Mutating a helical minibinder against a bacterial heavy metal transporter

The site on this bacterial heavy metal transporter poses a mixed chemical problem. Glycines, alanine and cysteines offer little side chain to grip, while acidic and basic residues lie among them. A binder has to cover this surface and make up for the water it strips from polar groups.

The target sequence, which may be one domain of the protein: MSNEGPHTASYLVDGMTCNGCVRSVTAALNRALPDLGVNVSLADGTVTVSGRHTPEQVAAAVEDAGFDYTGPAAG

The starting design, a 72-residue minibinder: SLELLRAVFRELRREVGELAREKGVDEVMVEGVEMYREMRRAGPSLGPEEYRRRVEEFRRRVEAIIEAAARQ

Backbone model:
């Protein structure tokens, strides 16, 4: 029943315009999800999180840094 | 309100993005995010007029940082 394996998902983030944005979002995700892998892509406007998490945790971290969470990446 | 803060910060992100290709503005953006986060944290404890005043002060400080970076 529990989500057992690696939980990797990507999410859309609007408003990232430079590597400073990437660093800030990365820091926010690392604060919120300290033991998980985080990758932020400026070119794609996405964040990818590896490990157990919820979309709500990602949304909260992204919004806390001042950027716009717009949902899971299309798949 | 949070909406005013977010509108101001959206403009910051746009302006920094336009400068990013010309200058090393990454540190300006990081500083701007930290100021935004402080305001977001402090906002619920402020009255509406005081919140608006603090957001305007935040905007002026951010613009000064952008101007300094643009002179590089």
């Amino acid at each position: 029943m529990s989500n057992e394996g690696p939980h990797t998902a990507s999410y859309l983030v609007d408003g990232m315009t430079c590597n400073g944005c990437v660093r800030s979002v990365t820091a926010a995700l690392n604060r919120a999800l300290p033991d998980l892998g985080v990758n932020v892509s400026l070119a794609d406007g996405t964040v990818t999180v590896s490990g157990r998490h919820t979309p709500e945790q990602v949304a909260a971290a992204v919004e806390d840094a001042g950027f716009d969470y717009t949902g899971p990446a299309a798949g | 309100s949070l909406e005013l803060l977010r509108a101001v910060f959206r403009e910051l992100r746009r302006e920094v993005g336009e400068l990013a290709r010309e200058k090393g503005v990454d540190e300006v953006m990081v500083e701007g995010v930290e100021m935004y986060r402080e305001m977001r944290r402090a906002g619920p404890s402020l009255g509406p007029e005081e919140y608006r005043r603090r957001v305007e002060e935040f905007r002026r400080r951010v613009e000064a940082i952008i101007e300094a970076a643009a002179r590089q």

All structures and outcomes here are computed, and none is measured.

The binder meets the target with its helices 1 and 2. The site includes the target's stretch from G15 to S24, which holds C18, C21 and the basic R23, and its stretch from E63 to D68, where acidic residues flank A65, G66 and F67. Each round makes a mutation in the best design so far and is compared with that design.

1. If we introduce D26N, we see about the same predicted binding as in the starting design. The binder's D26, in helix 2, rests against target N19 and G20 and hydrogen-bonds to the G20 backbone. Asparagine keeps these contacts and adds a hydrogen bond to the N19 backbone. The side chains are close in shape, so the negative charge appears dispensable here. The mutation is not kept.

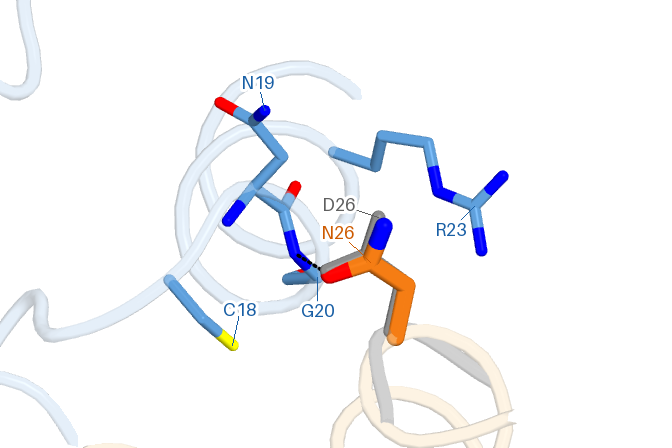
Binder D26N near target C18, N19, G20 and R23, with the old side chain gray, the new one orange and target residues blue. The close-ups each come from a single predicted structure, whose polar contacts are dashed; the description keeps to bonds found in a majority of the models.

2. The predicted affinity conferred by R6E trails far behind that of the best design so far. The binder's R6, in helix 1, forms salt bridges with target E63 and D68. With glutamate there, the binder cannot be placed reliably on the target. The charge reversal probably turns attraction to this acidic patch into repulsion. R6 stays.

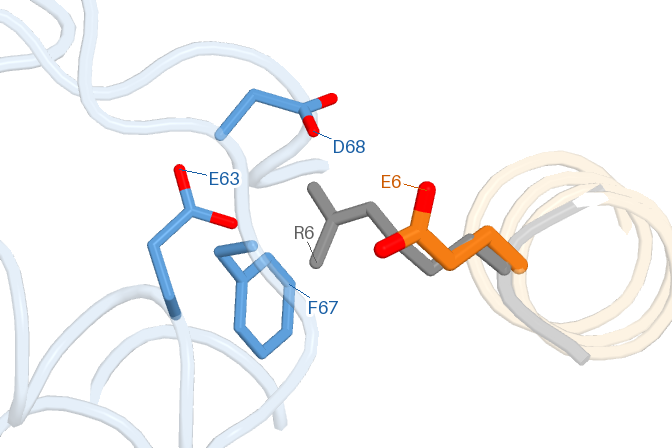
Binder R6E laid onto the earlier design's pose, with target E63, F67 and D68.

3. In summary, F9S sends predicted binding sharply downward. The binder's F9, in helix 1, lies against target G66, and the serine variant has no dependable bound structure. Glycine leaves its backbone open to a flat ring, and a small polar side chain probably cannot cover the same surface. The mutation is dropped.

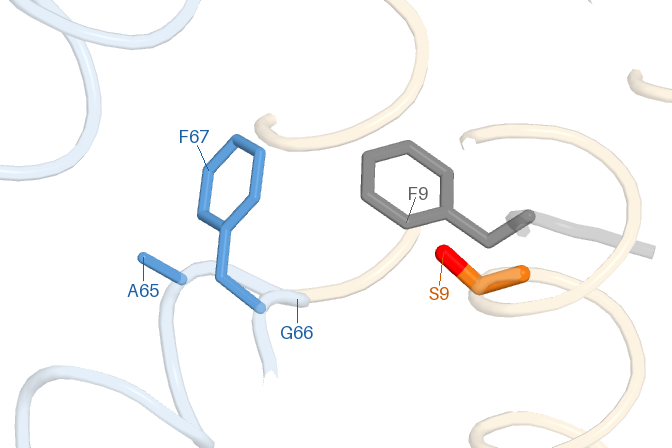
Binder F9S near target A65, G66 and F67.

4. Judged against the best design so far, V33W confers greatly diminished predicted binding. The binder's V33, in helix 2, sits against target S24, A65 and F67. No trustworthy complex emerges with tryptophan. A likely reason is that its indole ring is too large for the space among these residues and holds the helix away. V33 stays.

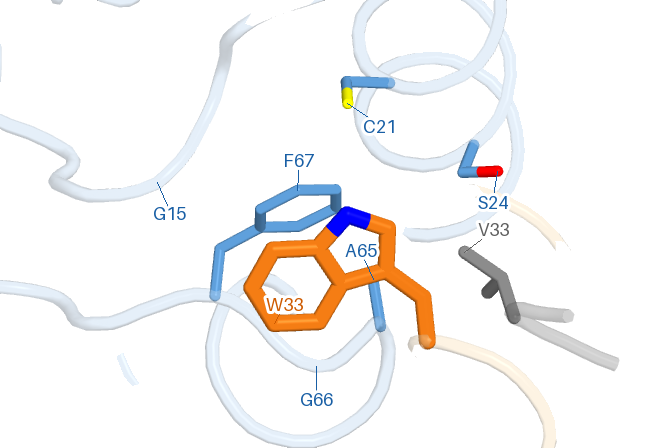
Binder V33W near target C21, S24, A65 and F67.

5. Under the E27V variant, interaction with the target is predicted to be strongly disfavoured. The binder's E27, in helix 2, forms a salt bridge with target R23, and the variant's placement is uncertain. Valine cannot pair with arginine, and its branched side chain is less suited to a helix, so either effect may contribute. E27 stays.

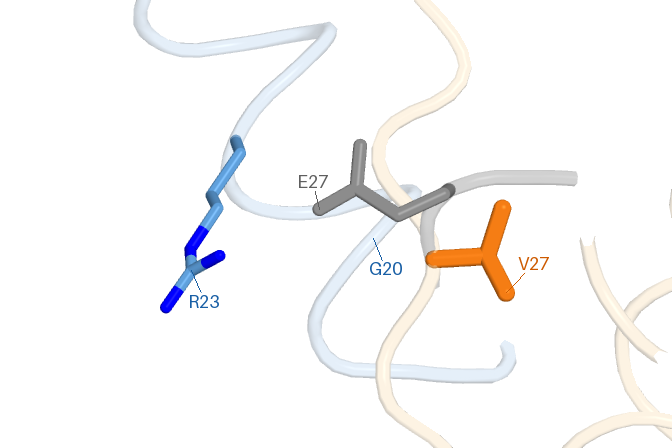
Binder E27V near target G20 and R23.

6. If we introduce R37Y, we see much looser predicted binding. The binder's R37, in helix 2, forms a salt bridge with target D64 and touches A65, although it also lies near the positive charge of target R31. Tyrosine would remove that repulsion, yet the variant yields no convincing complex. The pairing with D64 seems to be worth more than the nearby like charge costs. R37 stays.

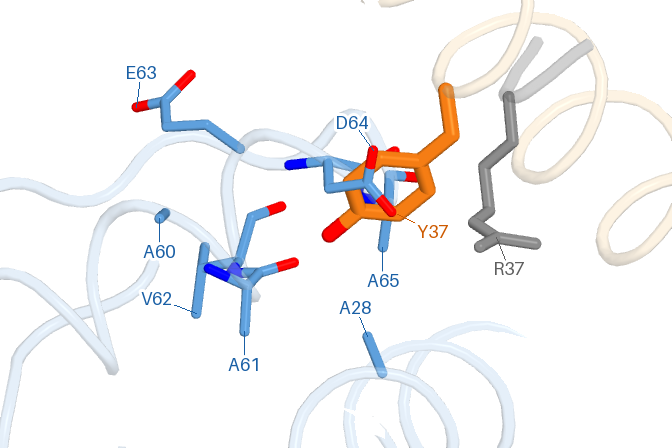
Binder R37Y laid onto the earlier design's pose, with target residues including E63, D64 and A65.

7. The affinity expected from Y36S falls far short of that of the best design so far. The binder's Y36, in helix 2, covers target A65 and G66. With serine, the bound arrangement is unresolved. As at binder position 9, removing a ring probably leaves these small target residues uncovered. The starting design remains the best so far.

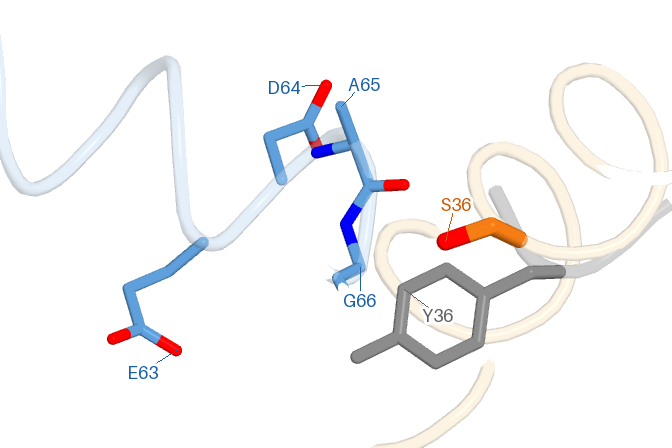
Binder Y36S laid onto the earlier design's pose, with target E63, D64, A65 and G66.

8. In summary, F9W sends predicted binding sharply upward. Tryptophan at binder position 9 lies against target G66, as phenylalanine does, and also hydrogen-bonds to its backbone. Elsewhere, binder R21 gains contact with target C18, and binder R37 settles against target D64. The indole plausibly suits exposed backbone because it combines a broad face with an NH donor that phenylalanine lacks. F9W is carried forward.

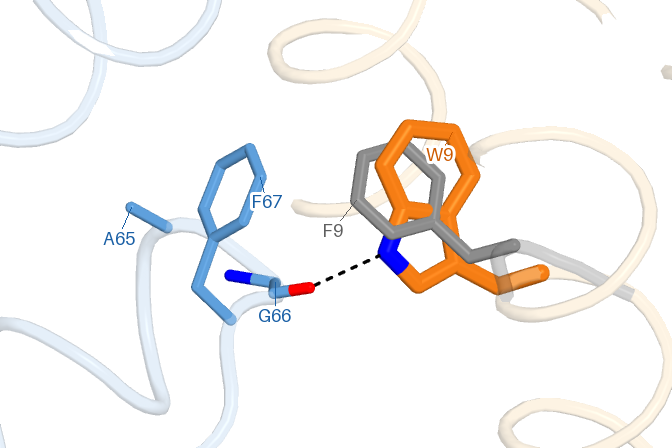
Binder F9W near target A65, G66 and F67.

9. Judged against the best design so far, now carrying F9W, R13Y confers much weaker predicted binding. The binder's R13, in helix 1, hydrogen-bonds to the backbone of target G66, leans on F67 and forms a salt bridge with D68. Tyrosine exchanges all of this for contact with target G15, while binder R40 gains contact with target D64. The new packing apparently cannot replace what arginine supplies. R13 stays.

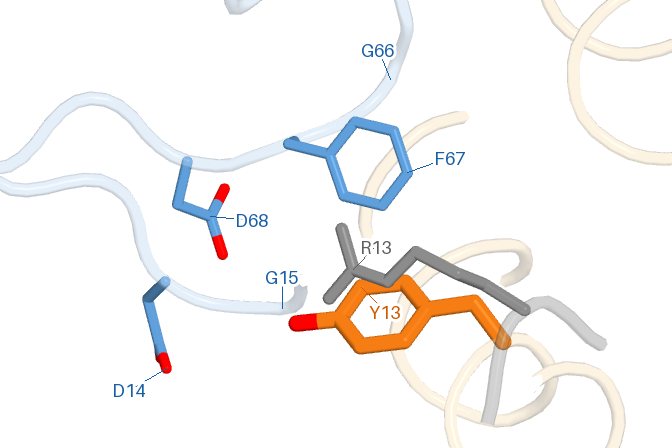
Binder R13Y near target D14, G15, G66, F67 and D68.

10. Under the D26E variant, the modelled interaction is essentially unaffected. In the current design, binder D26 touches target N19 and G20. The longer glutamate instead reaches target C18 and hydrogen-bonds to N19, while binder A20 loses its contact with C18. These changes may simply offset one another. The mutation is not kept.

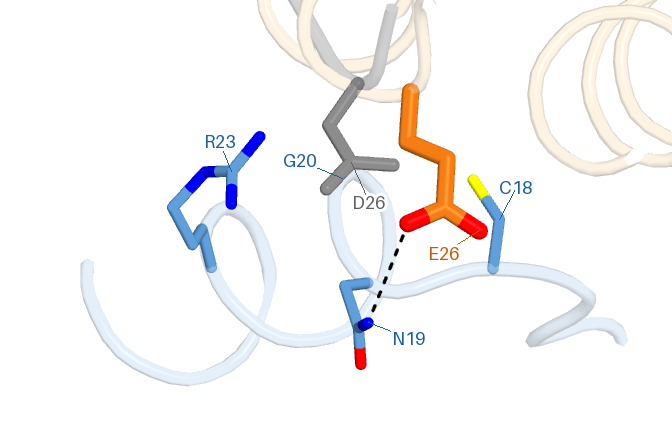
Binder D26E near target C18, N19, G20 and R23.

11. If we introduce R13M, we see far looser predicted binding. Methionine is long and flexible like the binder's R13, but it cannot reproduce the salt bridge to target D68 or the hydrogen bond to the G66 backbone. The variant has no reliable placement. Together with R13Y, this suggests that the position depends on arginine's charged, hydrogen-bonding tip. R13 stays.

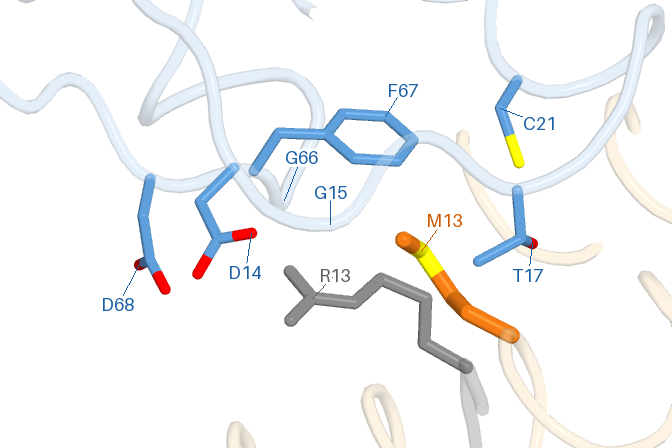
Binder R13M near target G15, G66, F67 and D68.

12. The computed affinity conferred by M29K lies far below that of the best design so far. The binder's M29, in helix 2, nestles against target C18, G20 and C21, and the lysine variant gives no credible bound structure. This largely nonpolar patch suits a thioether, whereas lysine would probably bury a charge without a partner. M29 stays.

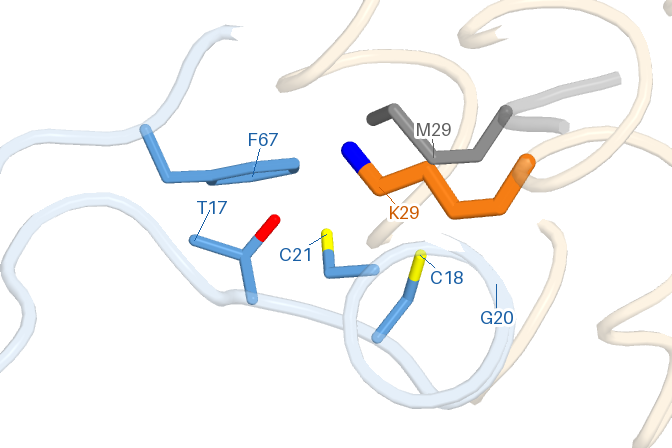
Binder M29K laid onto the earlier design's pose, with target T17, C18, G20, C21 and F67.

13. For Y36R, the direction of predicted binding is steeply downward. The binder loses the ring that covers target A65 and G66, and its position on the target becomes uncertain. Arginine might seem a good match for the nearby target E63 and D64, but length and positive charge appear not to substitute for an aromatic face. Y36 stays.

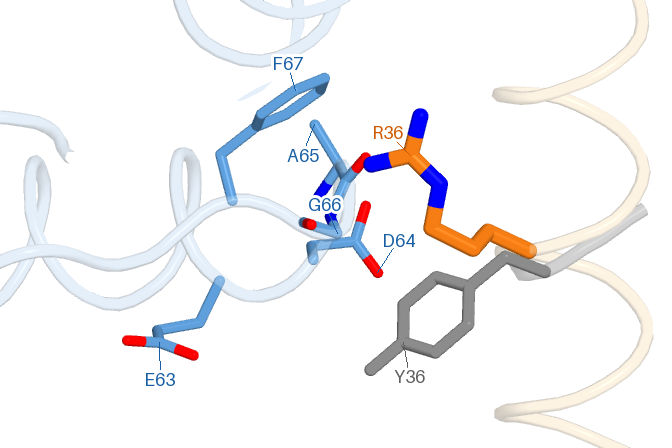
Binder Y36R laid onto the earlier design's pose, with target E63 through F67.

14. Judged against the best design so far, V33A confers almost no change in predicted binding. Where binder V33 sits against target S24, A65 and F67, alanine only grazes S24 and A65. Binder R21 also loses contact with target C18. Read alongside V33W, this suggests that the position tolerates spare room much better than extra bulk. The mutation is not kept.

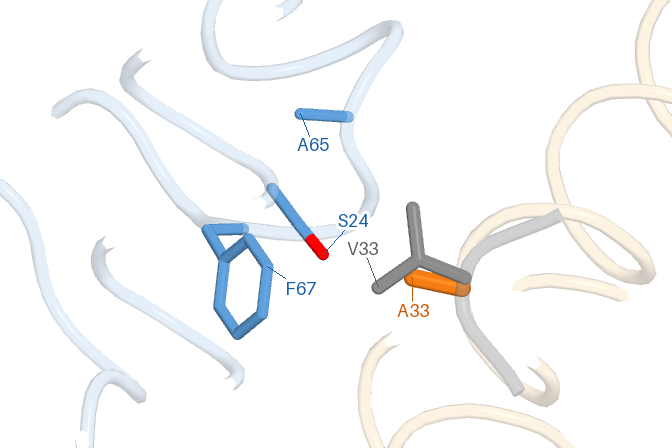
Binder V33A near target S24, A65 and F67.

15. Under the V30E variant, interaction with the target is predicted to be favoured. The binder's V30, in helix 2, touches target R23. Glutamate keeps that contact, adds a salt bridge to R23 and reaches target G20. Binder R40 gains contact with target D64, while binder R21 and D26 lose theirs with target C18 and G20, respectively. The gain plausibly comes from giving R23 another acidic partner, about a helical turn from binder E27. V30E is carried forward.

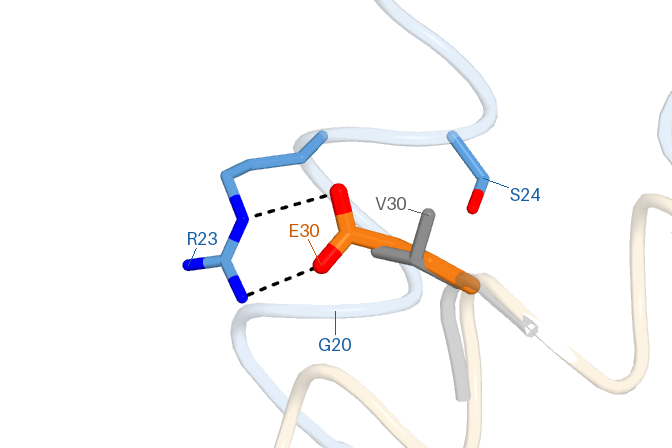
Binder V30E near target G20, R23 and S24.

16. If we introduce E15R into the F9W+V30E design, we see roughly steady predicted binding. Binder position 15, in helix 1, makes no lasting contact with the target as either glutamate or arginine. That probably explains why a charge reversal matters so little here compared with position 6. The mutation is not kept.

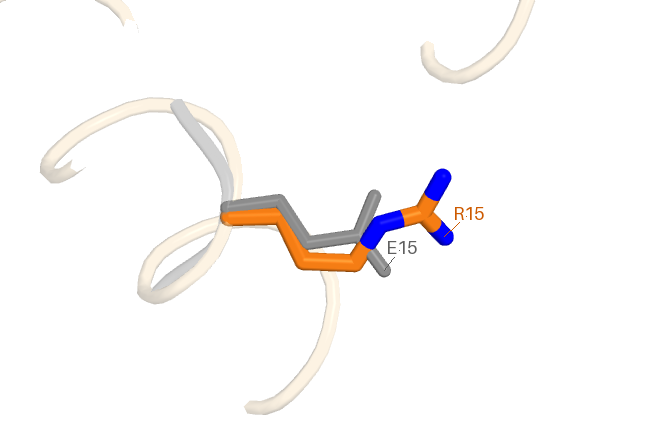
Binder E15R, with no target residue close enough to be drawn.

17. The predicted affinity conferred by R37Y, now tried on F9W+V30E, trails that of the best design so far. Tyrosine lies against target R31 and D64, but gives up the salt bridge to D64 and the contact with A65 that binder R37 makes. Binder R40 gains contact with target E63. The drop is milder than in round 6, but again suggests that the salt bridge outweighs the repulsion from target R31. R37 stays.

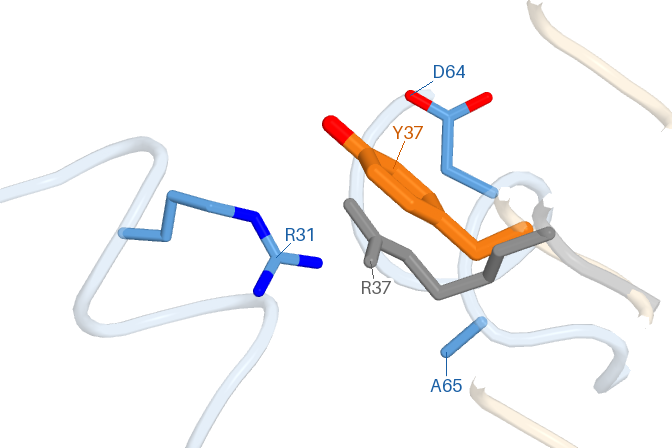
Binder R37Y near target R31, D64 and A65.

18. In summary, Y36Q moves predicted binding far downward. Glutamine replaces the binder's ring over target A65 and G66 with a flexible amide, and no well-defined complex results. Serine, arginine and glutamine differ in size and charge yet all fare poorly, which points to the ring as the important feature. Y36 stays.

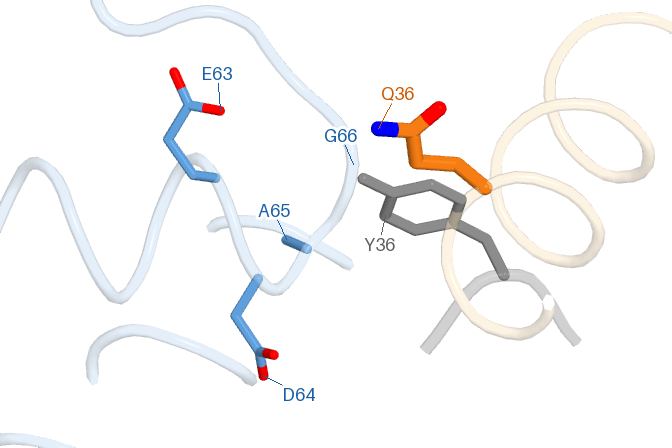
Binder Y36Q near target E63, D64, A65 and G66.

The best design overall is F9W+V30E. It is predicted to bind far better than the start, and its interface is modelled with confidence.

Its sequence: SLELLRAVWRELRREVGELAREKGVDEVMEEGVEMYREMRRAGPSLGPEEYRRRVEEFRRRVEAIIEAAARQ

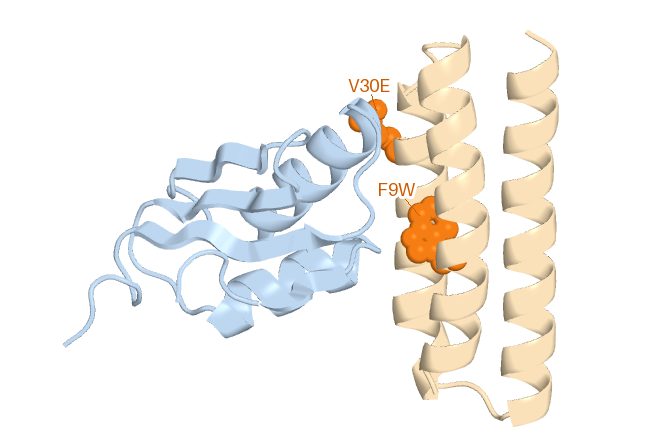
The whole final complex, with the target pale blue, the binder pale orange and the changed binder side chains W9 and E30 as orange spheres.

The predictions favour a binder that lays aromatic rings over the target's small residues. At binder position 9, tryptophan is preferred, covering target G66 and hydrogen-bonding to its backbone. At position 36, tyrosine over target A65 and G66 outperforms every replacement tried. Binder position 29 favours methionine over lysine against the target's cysteines, and position 33 favours something small, either valine or alanine.

Around this packing, the predictions favour complementary charges. Binder R6, R13 and R37 meet the acidic patch of target E63, D64 and D68, while binder E27 and E30 suit target R23, although the E27 salt bridge seen at the start is not among the final contacts. Binder R10 and R40 also pair with the acidic patch in the final model, but their contributions are untested. Binder position 26 accepts aspartate, asparagine or glutamate, and position 15 accepts either charge. The changes to avoid, on these predictions, are removing the rings at 9 and 36, adding a large side chain at 33, placing a positive charge at 29, and neutralising or reversing the charges at 6, 13, 27 and 37.